User: The target is NHL-repeat-containing protein 4, possibly just one domain of it, and the binder is a 68-residue minibinder.
Target sequence: MIGTYSGPRYVSPVPSGGFVVTEECGDVKVFMSSRKLLCSLSSKYGHQFGNPAGVCVDMEGSILVADEQHRTVHLFPEHGDPVCLVSTGLRKPAGIACSSFGHLFVADTGENCVKVFKYCVRPLYRPTNAAAPCADPNQKPRRGVGLVPLQPR
Starting binder sequence: GKSLREIIMEAIFRGGPSFEEVIEFLRRNNIKFERKGDILIVYDKDGRPILRIERESDDILVIYPVPQ

A model of the two together, with the target as the first chain:
């Protein structure tokens, strides 16, 4: 259950295991299931948060973070630079969730509504094959299941 | 059990929440609603409004729960 949390604000599980936590007026941190810190999103991406709030992880493994101070939602891909998905139309973004069809749900407590945004225009189809992960130092990047580019329409 | 409001929100979350798909879901499940252009007012079994759903653009829906 997600609620208001002094210090840590929101938590989302990561599909590969572990979890991500937003910190009030602070950073967004990713932890292993063992609770060992894996990374800081501000450090990893060079991104300055205002007051990170809701967080979720989409089917591509990208981390989406609402920022209450900046009134934005940013997407942090496994590889590459952050993308600002929403920069207008939010008053007090709080909890967020993402669907398997590339839709982002944002609870806006300033307008007492839920706003639904399209950010991925195709449903993902994932192979159900549980093949062994690439454990070598030259691990292959995943292809074809990364971010779906936003379409102009 | 889940409320009708929760059922509709879950369907939008799982299904593909275009304005037309929401309308199709409501019709298919015999859920009472009124459409006024880009606005849907959804009703419970007693005729009370429970949701106001607005199409702000082709890519944005805004969903207002109606206070009880």
């Amino acid at each position: 259950m997600i609620g208001t949390y002094s210090g840590p604000r929101y938590v989302s599980p990561v599909p590969s295991g572990g979890f991500v936590v937003t910190e009030e007026c602070g950073d967004v941190k990713v932890f292993m299931s063992s609770r060992k810190l894996l990374c800081s999103l501000s450090s990893k991406y060079g991104h300055q948060f205002g007051n990170p709030a809701g967080v979720c992880v989409d089917m591509e493994g990208s981390i989406l973070v609402a920022d209450e101070q900046h009134r934005t939602v940013h997407l942090f891909p496994e590889h590459g630079d952050p993308v600002c998905l929403v920069s207008t139309g939010l008053r007090k973004p709080a909890g967020i969730a993402c669907s398997s069809f590339g839709h982002l749900f944002v609870a806006d407590t300033g307008e007492n509504c839920v706003k639904v945004f399209k950010y991925c225009v195709r449903p993902l189809y994932r192979p159900t094959n549980a093949a062994a992960p690439c454990a070598d130092p030259n691990q292959k990047p995943r292809r074809g299941v990364g971010l779906v580019p936003l379409q102009p329409r | 059990g889940k409320s009708l409001r929760e059922i509709i929100m879950e369907a939008i979350f799982r299904g593909g929440p275009s304005f037309e798909e929401v309308i199709e879901f409501l019709r298919r499940n015999n859920i009472k609603f009124e459409r006024k252009g880009d606005i849907l007012i959804v009703y419970d079994k007693d005729g009370r409004p429970i949701l106001r759903i607005e199409r702000e653009s082709d890519d944005i829906l805004v969903i207002y729960p109606v206070p009880q």

Advisor: Both the structures and the binding outcomes discussed here are computed, so read every effect as a model's prediction, not a measurement.

User: Take L61V first, in the binder's strand 4. If the starting design acquires it, which direction would binding move?

Advisor: Downward, most likely: the mutant is predicted to bind worse, so the start remains the best design so far. Leu61 pairs backbone to backbone with the target's Val116 and rests its side chain on that residue. For the mutant, the model gives no binding pose it trusts, so Val61's contacts can't be read. Valine is smaller than leucine, and less greasy surface for Val116 may be part of the cost.

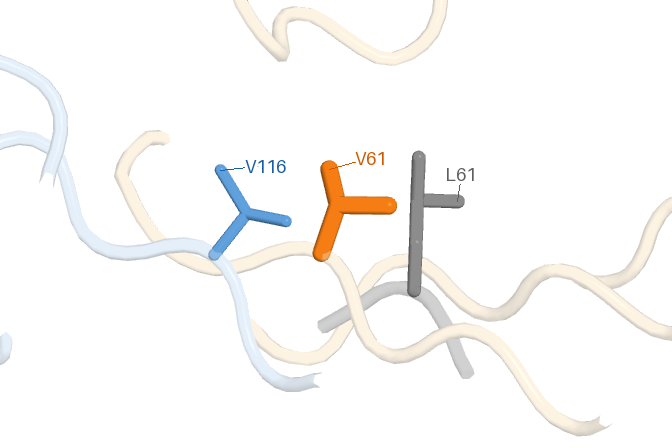
Binder change L61V beside the target's Val116, with the old side chain in gray, the new one in orange and the target in blue. Each close-up shows one of several predicted models, with close polar atoms joined by dashes; a bond that most other predictions lack is treated as absent in the text.

User: Next door in strand 4, does I60R make the association less stable?

Advisor: No, the association is predicted to become more stable, and I60R is carried forward. Ile60 lies against the target's Phe117, and Arg60 does too. An arginine can offer both a long carbon chain and a positive charge to an aromatic ring, which may suit this spot. The contacts don't show why it should beat isoleucine, though: the pose shifts, and the neighboring Asp59 loses its backbone pairing with the target's Lys118.

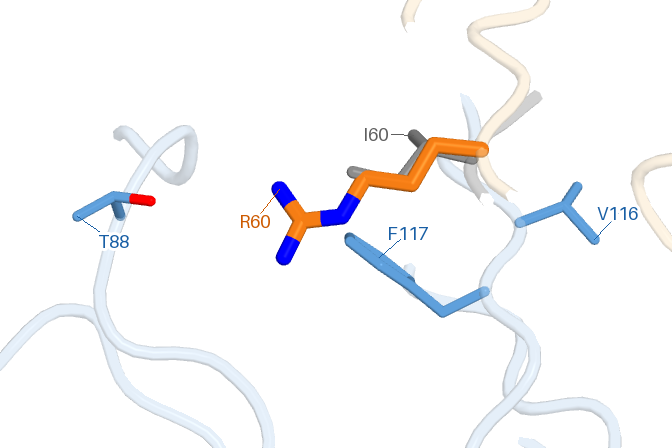
Binder change I60R near the target's Thr88, Val116 and Phe117.

User: Thinking about L61V again, now with Arg60 in place. Worth it?

Advisor: Probably not; binding is predicted to fall a long way, and the design with Arg60 stands. Leu61 still pairs with the backbone of the target's Val116 here, though its side chain no longer rests firmly there. Once more the mutant has no reliable pose, so what Val61 touches is unknown. The loss of side-chain bulk remains a reasonable suspect, but no more than that.

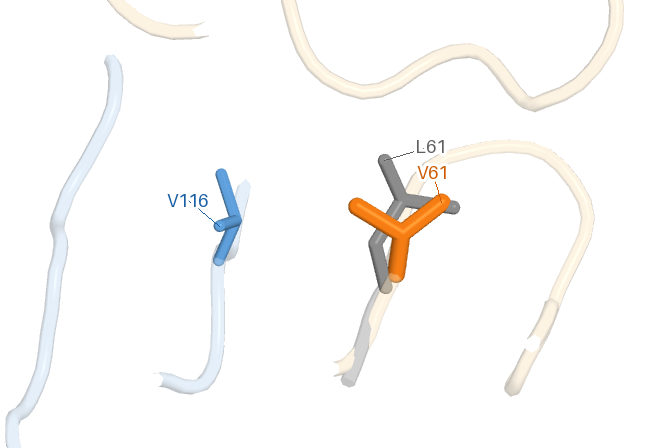
Binder change L61V by the target's Val116, with the mutant laid onto the earlier design's pose.

User: Claim: a mutant with R14E, L61F and I63V together is a better binder than the best design so far. Agree or disagree?

Advisor: Disagree; it is predicted to bind far worse, and none of the three is kept. At the end of helix 1, Arg14 lies against the target's Phe101, while Glu14 has only a faint contact there. In strand 4, Phe61 keeps the backbone pairing with the target's Val116 and adds side-chain contact, and Val63 keeps Ile63's pairing with Val114. The pose also shifts, and the binder's Pro17 loses its contact with Val116. The weakened contact at Phe101 may contribute, but the three changes can't be separated.

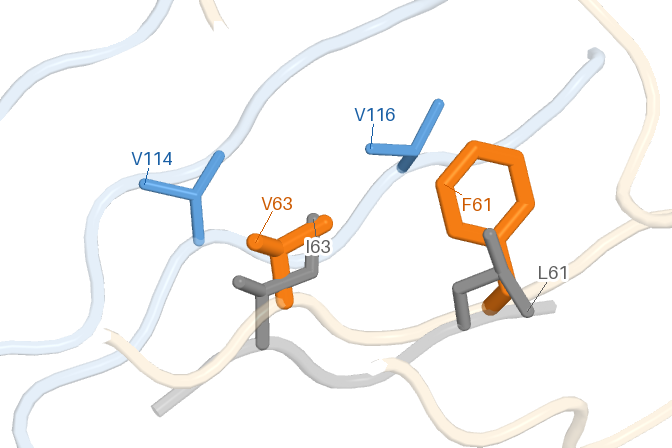
Binder changes L61F and I63V beside the target's Val114 and Val116.

User: How does F13E, in helix 1, alter the interaction between binder and target?

Advisor: The interaction is diminished, by prediction, and Phe13 stays. Phe13 sits against the target's Phe105. Glu13 still touches that ring, and its backbone gains a hydrogen bond to the target's His103. The likely problem is that a charged side chain replaces an aromatic one next to a greasy ring, and the extra hydrogen bond doesn't make up for it.

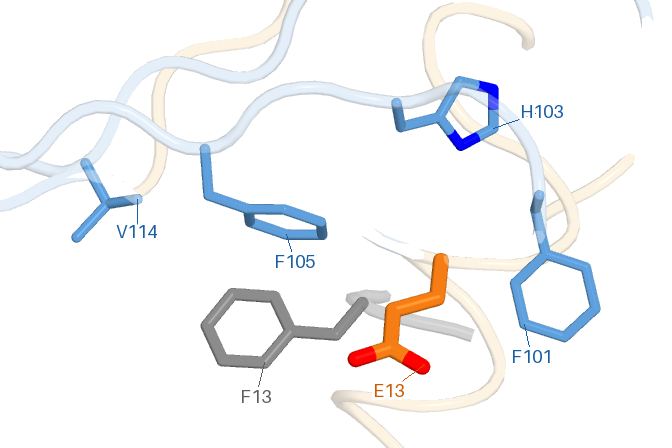
Binder change F13E near the target's Phe101, His103, Phe105 and Val114.

User: Does P17D, in the loop after helix 1, weaken or strengthen the association?

Advisor: It weakens it, by a large margin in the prediction, so Pro17 is retained. Pro17 touches the target's Val116 and Lys118. Asp17 gives up Val116, but gains a hydrogen bond to His103 and a salt bridge with Lys118. On paper those are attractive contacts, so they don't explain the result. One possibility is that burying a charge beside the target costs more than the new bonds return.

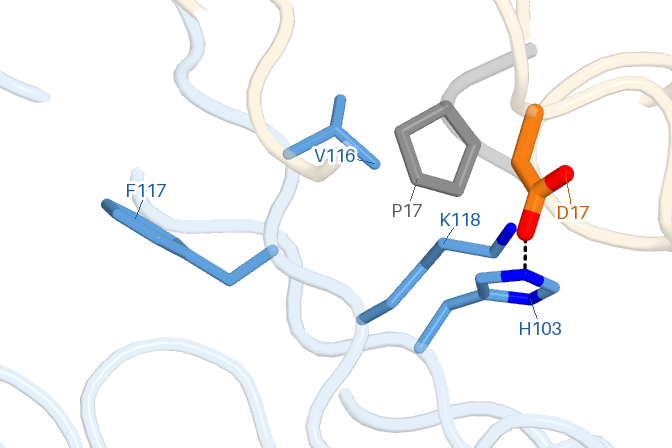
Binder change P17D among the target's His103, Val116, Phe117 and Lys118.

User: If the best design so far acquires Y64F, near the end of strand 4, which direction would binding move?

Advisor: Probably nowhere; predicted binding stays flat, and Tyr64 is left in place. Tyrosine and phenylalanine both rest on the target's Cys113. They differ only by a hydroxyl group, which seems to matter little here, while the aromatic ring is present in both.

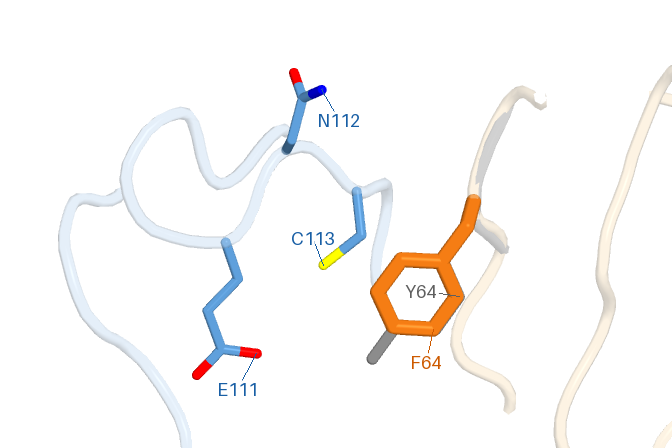
Binder change Y64F near the target's Glu111, Asn112 and Cys113, with the old binder laid onto the new pose.

User: Does combining M9L, D59E and P65L make the association less stable?

Advisor: Yes, it is predicted to become less stable, and all three changes are dropped. In helix 1, Met9 rests on the target's Val114, whereas Leu9 has just a slight contact with Phe105. Glu59, in the loop before strand 4, keeps the same weak contacts as Asp59, with Val116, Phe117 and Lys118. At the end of strand 4, Leu65 keeps a faint touch on Asn112 but loses Pro65's on Cys113. Losing Met9's contact could matter most, but nothing here isolates it.

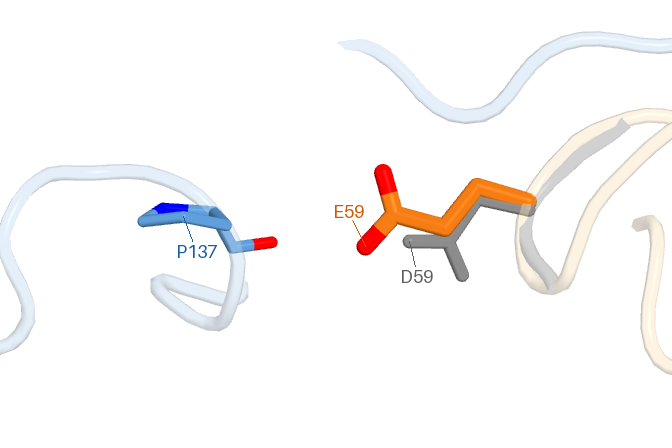
Binder change D59E near the target's Pro137, with the old binder laid onto the new pose.

User: Thinking about G16N, P17A and R60I together. Worth it?

Advisor: Probably, yes. A gain in binding is predicted, and all three are carried forward. In the loop, Gly16 only grazes the target's His103 and Val116, and Asn16 has no steady contact. Ala17 trades Pro17's contacts with Val116 and Lys118 for one with His103. Ile60, the starting residue, returns to Phe117, and Asp59 regains its backbone pairing with Lys118. That pairing may help, but which change earns the gain is unresolved.

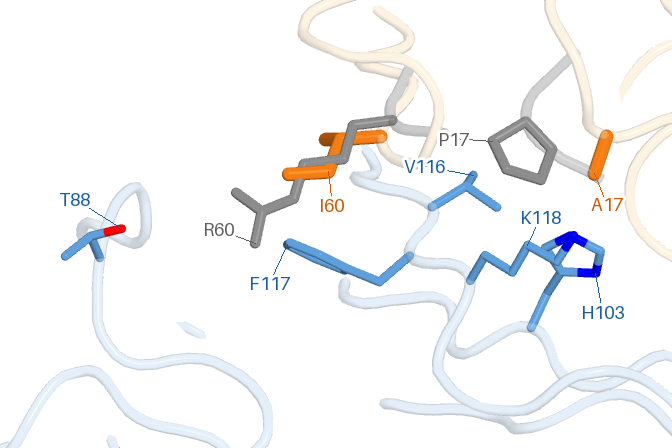
Binder changes R60I and P17A near the target's Thr88, His103, Val116, Phe117 and Lys118.

User: Claim: adding A17W, L61V and Y64V gives a better binder than the best design so far. Agree or disagree?

Advisor: Disagree; it is predicted to bind far worse, and nothing is kept. Ala17 rests on the target's His103, Leu61 pairs with and covers Val116, and Tyr64 lies on Cys113. The mutant's placement is too uncertain to read any replacement contacts. Bulk is added at 17 and removed at 61 and 64, and any of these could hurt.

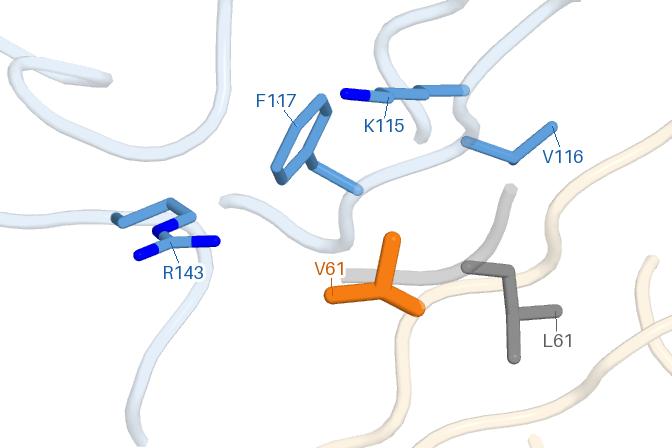
Binder change L61V near the target's Lys115, Val116, Phe117 and Arg143.

User: How do F13L, R14I and V62N, made together, alter the interaction?

Advisor: It is strongly diminished in the prediction, so the three are set aside. Phe13 now spans the target's Cys98, Ser99 and Phe105, Arg14 grazes Phe101, and Val62 in strand 4 covers Cys113 and Lys115. The new contacts can't be read, as the model is unsure where this mutant sits. Leucine lacks phenylalanine's ring and asparagine is more polar than valine; both are plausible causes, neither one proven.

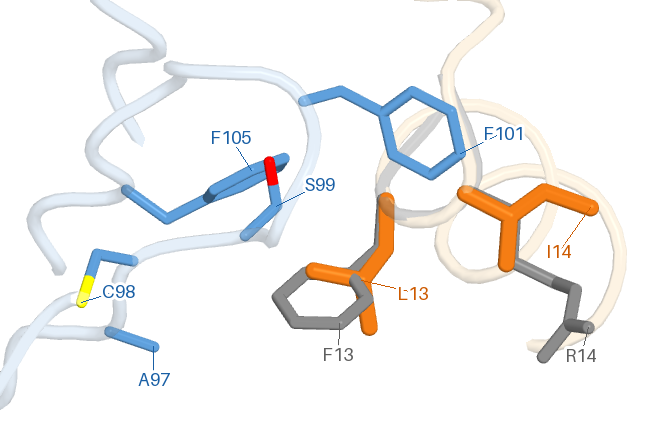
Binder changes F13L and R14I near the target's Ala97, Cys98, Ser99, Phe101 and Phe105, with the mutant laid onto the earlier design's pose.

User: Do L61F, I63M and Y64V, all in strand 4, weaken or strengthen the association?

Advisor: They weaken it greatly, by prediction, and the strand stays as it was. Leu61 and Ile63 pair with the backbones of the target's Val116 and Val114, and Tyr64 rests on Cys113. No trustworthy pose comes out for the mutant, so whether those pairings survive is unknown. Three size changes in one strand may fit poorly together, but the blame can't be divided.

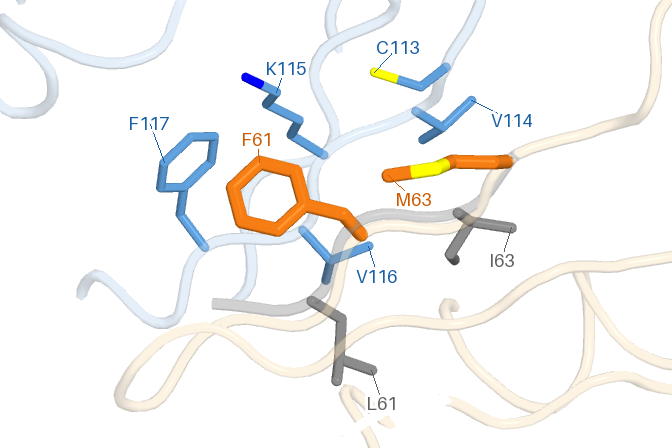
Binder changes I63M and L61F near the target's Cys113, Val114, Lys115, Val116 and Phe117, with the mutant laid onto the earlier design's pose.

User: If the best design so far acquires G15I, E56K and D59N, which direction would binding move?

Advisor: Upward, most likely, and all three changes are carried forward. In the loop, Ile15 grazes the target's Phe101 just as Gly15 does. Residue 56, in strand 3, has no steady target contact before or after. Asn59 keeps both the backbone pairing and the side-chain contact with Lys118. Elsewhere, Phe13 gains Ala97 and Asn16 gains Phe101. Those added contacts may account for the improvement, but no single change can claim it.

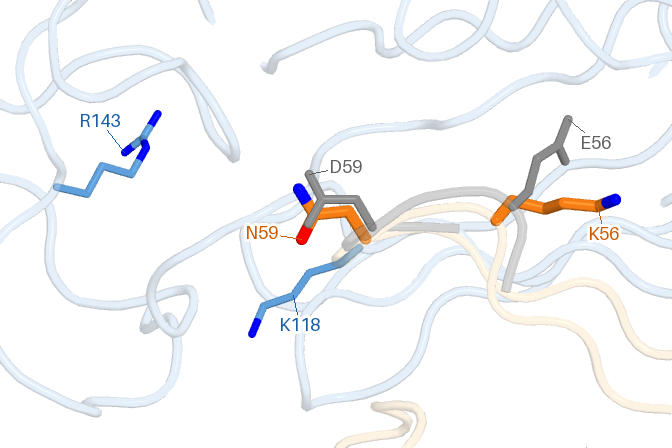
Binder changes D59N and E56K near the target's Lys118 and Arg143.

User: Does a mutant with F13I, N16E and N59D make the association less stable?

Advisor: Yes, much less stable by prediction, and the best design so far is unchanged. Phe13 covers the target's Ala97, Cys98, Ser99 and Phe105, but Ile13 keeps only Phe105. Glu16 still touches Phe101, and Asp59 retains Asn59's contacts with Lys118. The clearest visible loss is at 13, where a smaller side chain without a ring reaches less of the target, though the other two changes may add to it.

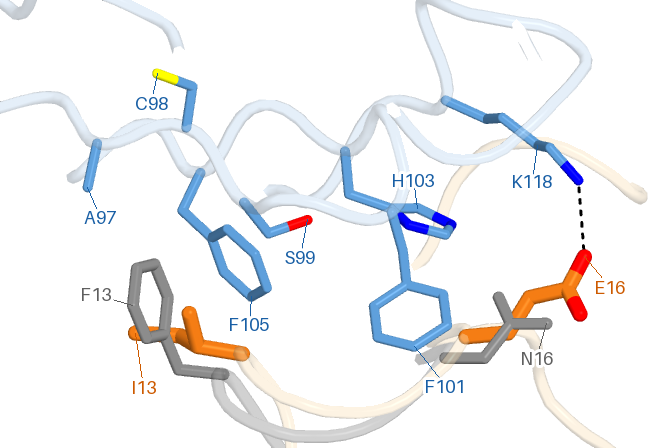
Binder changes F13I and N16E near the target's Ala97, Cys98, Ser99, Phe101, His103, Phe105 and Lys118.

User: Thinking about P65R, at the end of strand 4. Worth it?

Advisor: Probably not; predicted binding falls steeply, and Pro65 remains. Pro65 rests on the target's Asn112. Arg65's contacts are unknown because the mutant's pose isn't dependable. Swapping a compact, nonpolar residue for a long, charged one is a likely source of trouble.

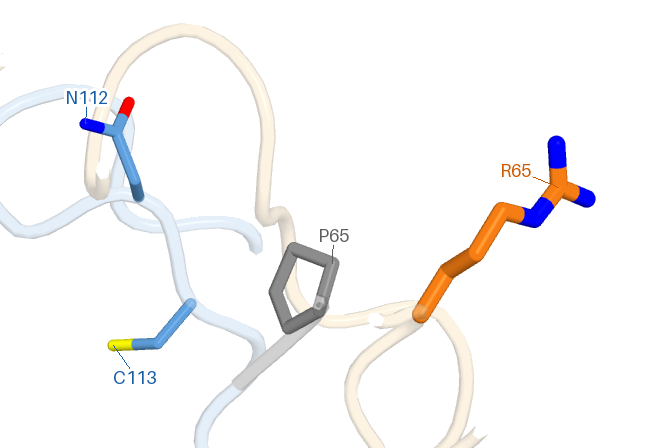
Binder change P65R near the target's Asn112 and Cys113, with the mutant laid onto the earlier design's pose.

User: Claim: I12V, in helix 1, gives a better binder than the best design so far. Agree or disagree?

Advisor: Disagree; it is predicted to bind worse, so Ile12 is kept. Both side chains rest on the target's Phe105. Valine is one carbon smaller, so it probably covers that ring less fully.

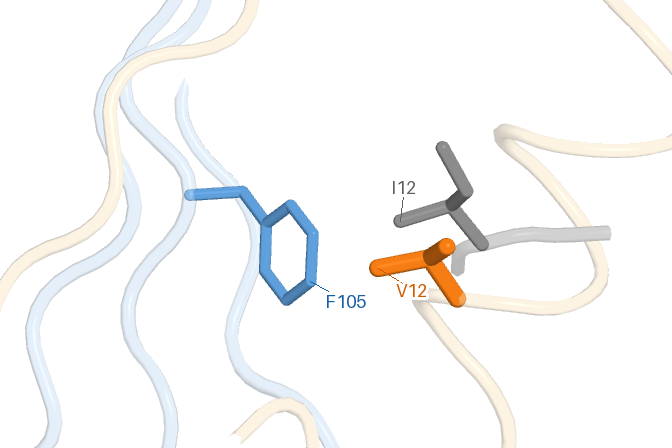
Binder change I12V against the target's Phe105.

User: How do M9V, I15G and N16E together alter the interaction?

Advisor: It is greatly diminished, by prediction, and none of them is adopted. Met9 rests on the target's Val114, but the shorter Val9 has no steady contact. Gly15 grazes Phe101 as Ile15 does. Glu16 keeps Phe101 and gains a backbone hydrogen bond to His103. The lost reach at 9 is the plainest deficit, though the changes come as a set.

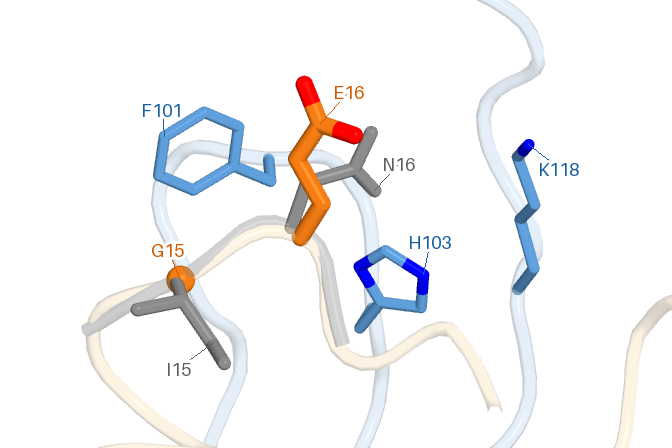
Binder changes N16E and I15G near the target's Phe101, His103 and Lys118.

User: So which design ends up best, and what does this target want from a binder?

Advisor: The best is the design carrying G15I, G16N, P17A, E56K and D59N relative to the start, with Ile60 restored. It is predicted to bind far better than the start.
Final binder sequence: GKSLREIIMEAIFRINASFEEVIEFLRRNNIKFERKGDILIVYDKDGRPILRIERKSDNILVIYPVPQ

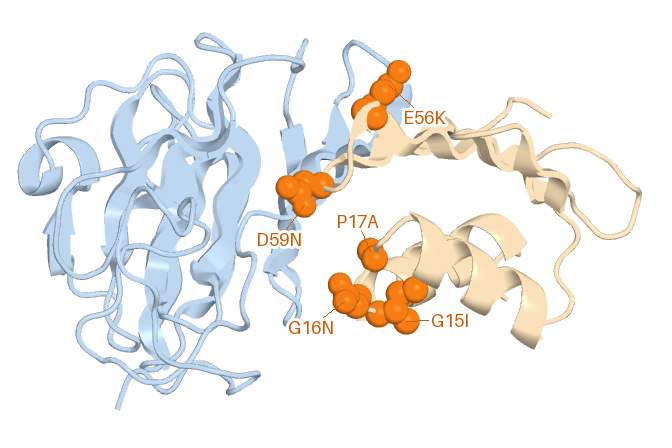
The whole final complex, with the target in pale blue, the binder in pale orange and the side chains that differ from the start as orange spheres.

The predictions favor a greasy helix face joined to a well-paired strand. In helix 1, keep Phe13 over the target's Ala97, Cys98, Ser99 and Phe105: glutamate hurts on its own, and leucine and isoleucine appear only in losing sets. Keep Ile12 on Phe105, since even valine costs something. Met9 suits Val114, though its replacements were never tested alone.

In strand 4, Leu61 is the firmest lesson: valine fails there twice by itself, and phenylalanine appears only in losing sets. Ile63 pairs with Val114 and Val62 covers Cys113 and Lys115, but their side-chain needs are less certain. Position 64 accepts tyrosine or phenylalanine about equally, so an aromatic ring is a sensible choice. At 65, keep proline and avoid arginine. Position 60 stays open: arginine helps alone in the starting design, yet isoleucine returns within a winning set.

In the loops, a small, uncharged residue looks best at 17, where aspartate hurts despite its salt bridge. Asn16 and Asn59 belong to the best design, touching Phe101 and Lys118, but their separate worth is untested. Above all, be wary of trading greasy contact for charge: a new hydrogen bond or salt bridge doesn't guarantee better predicted binding.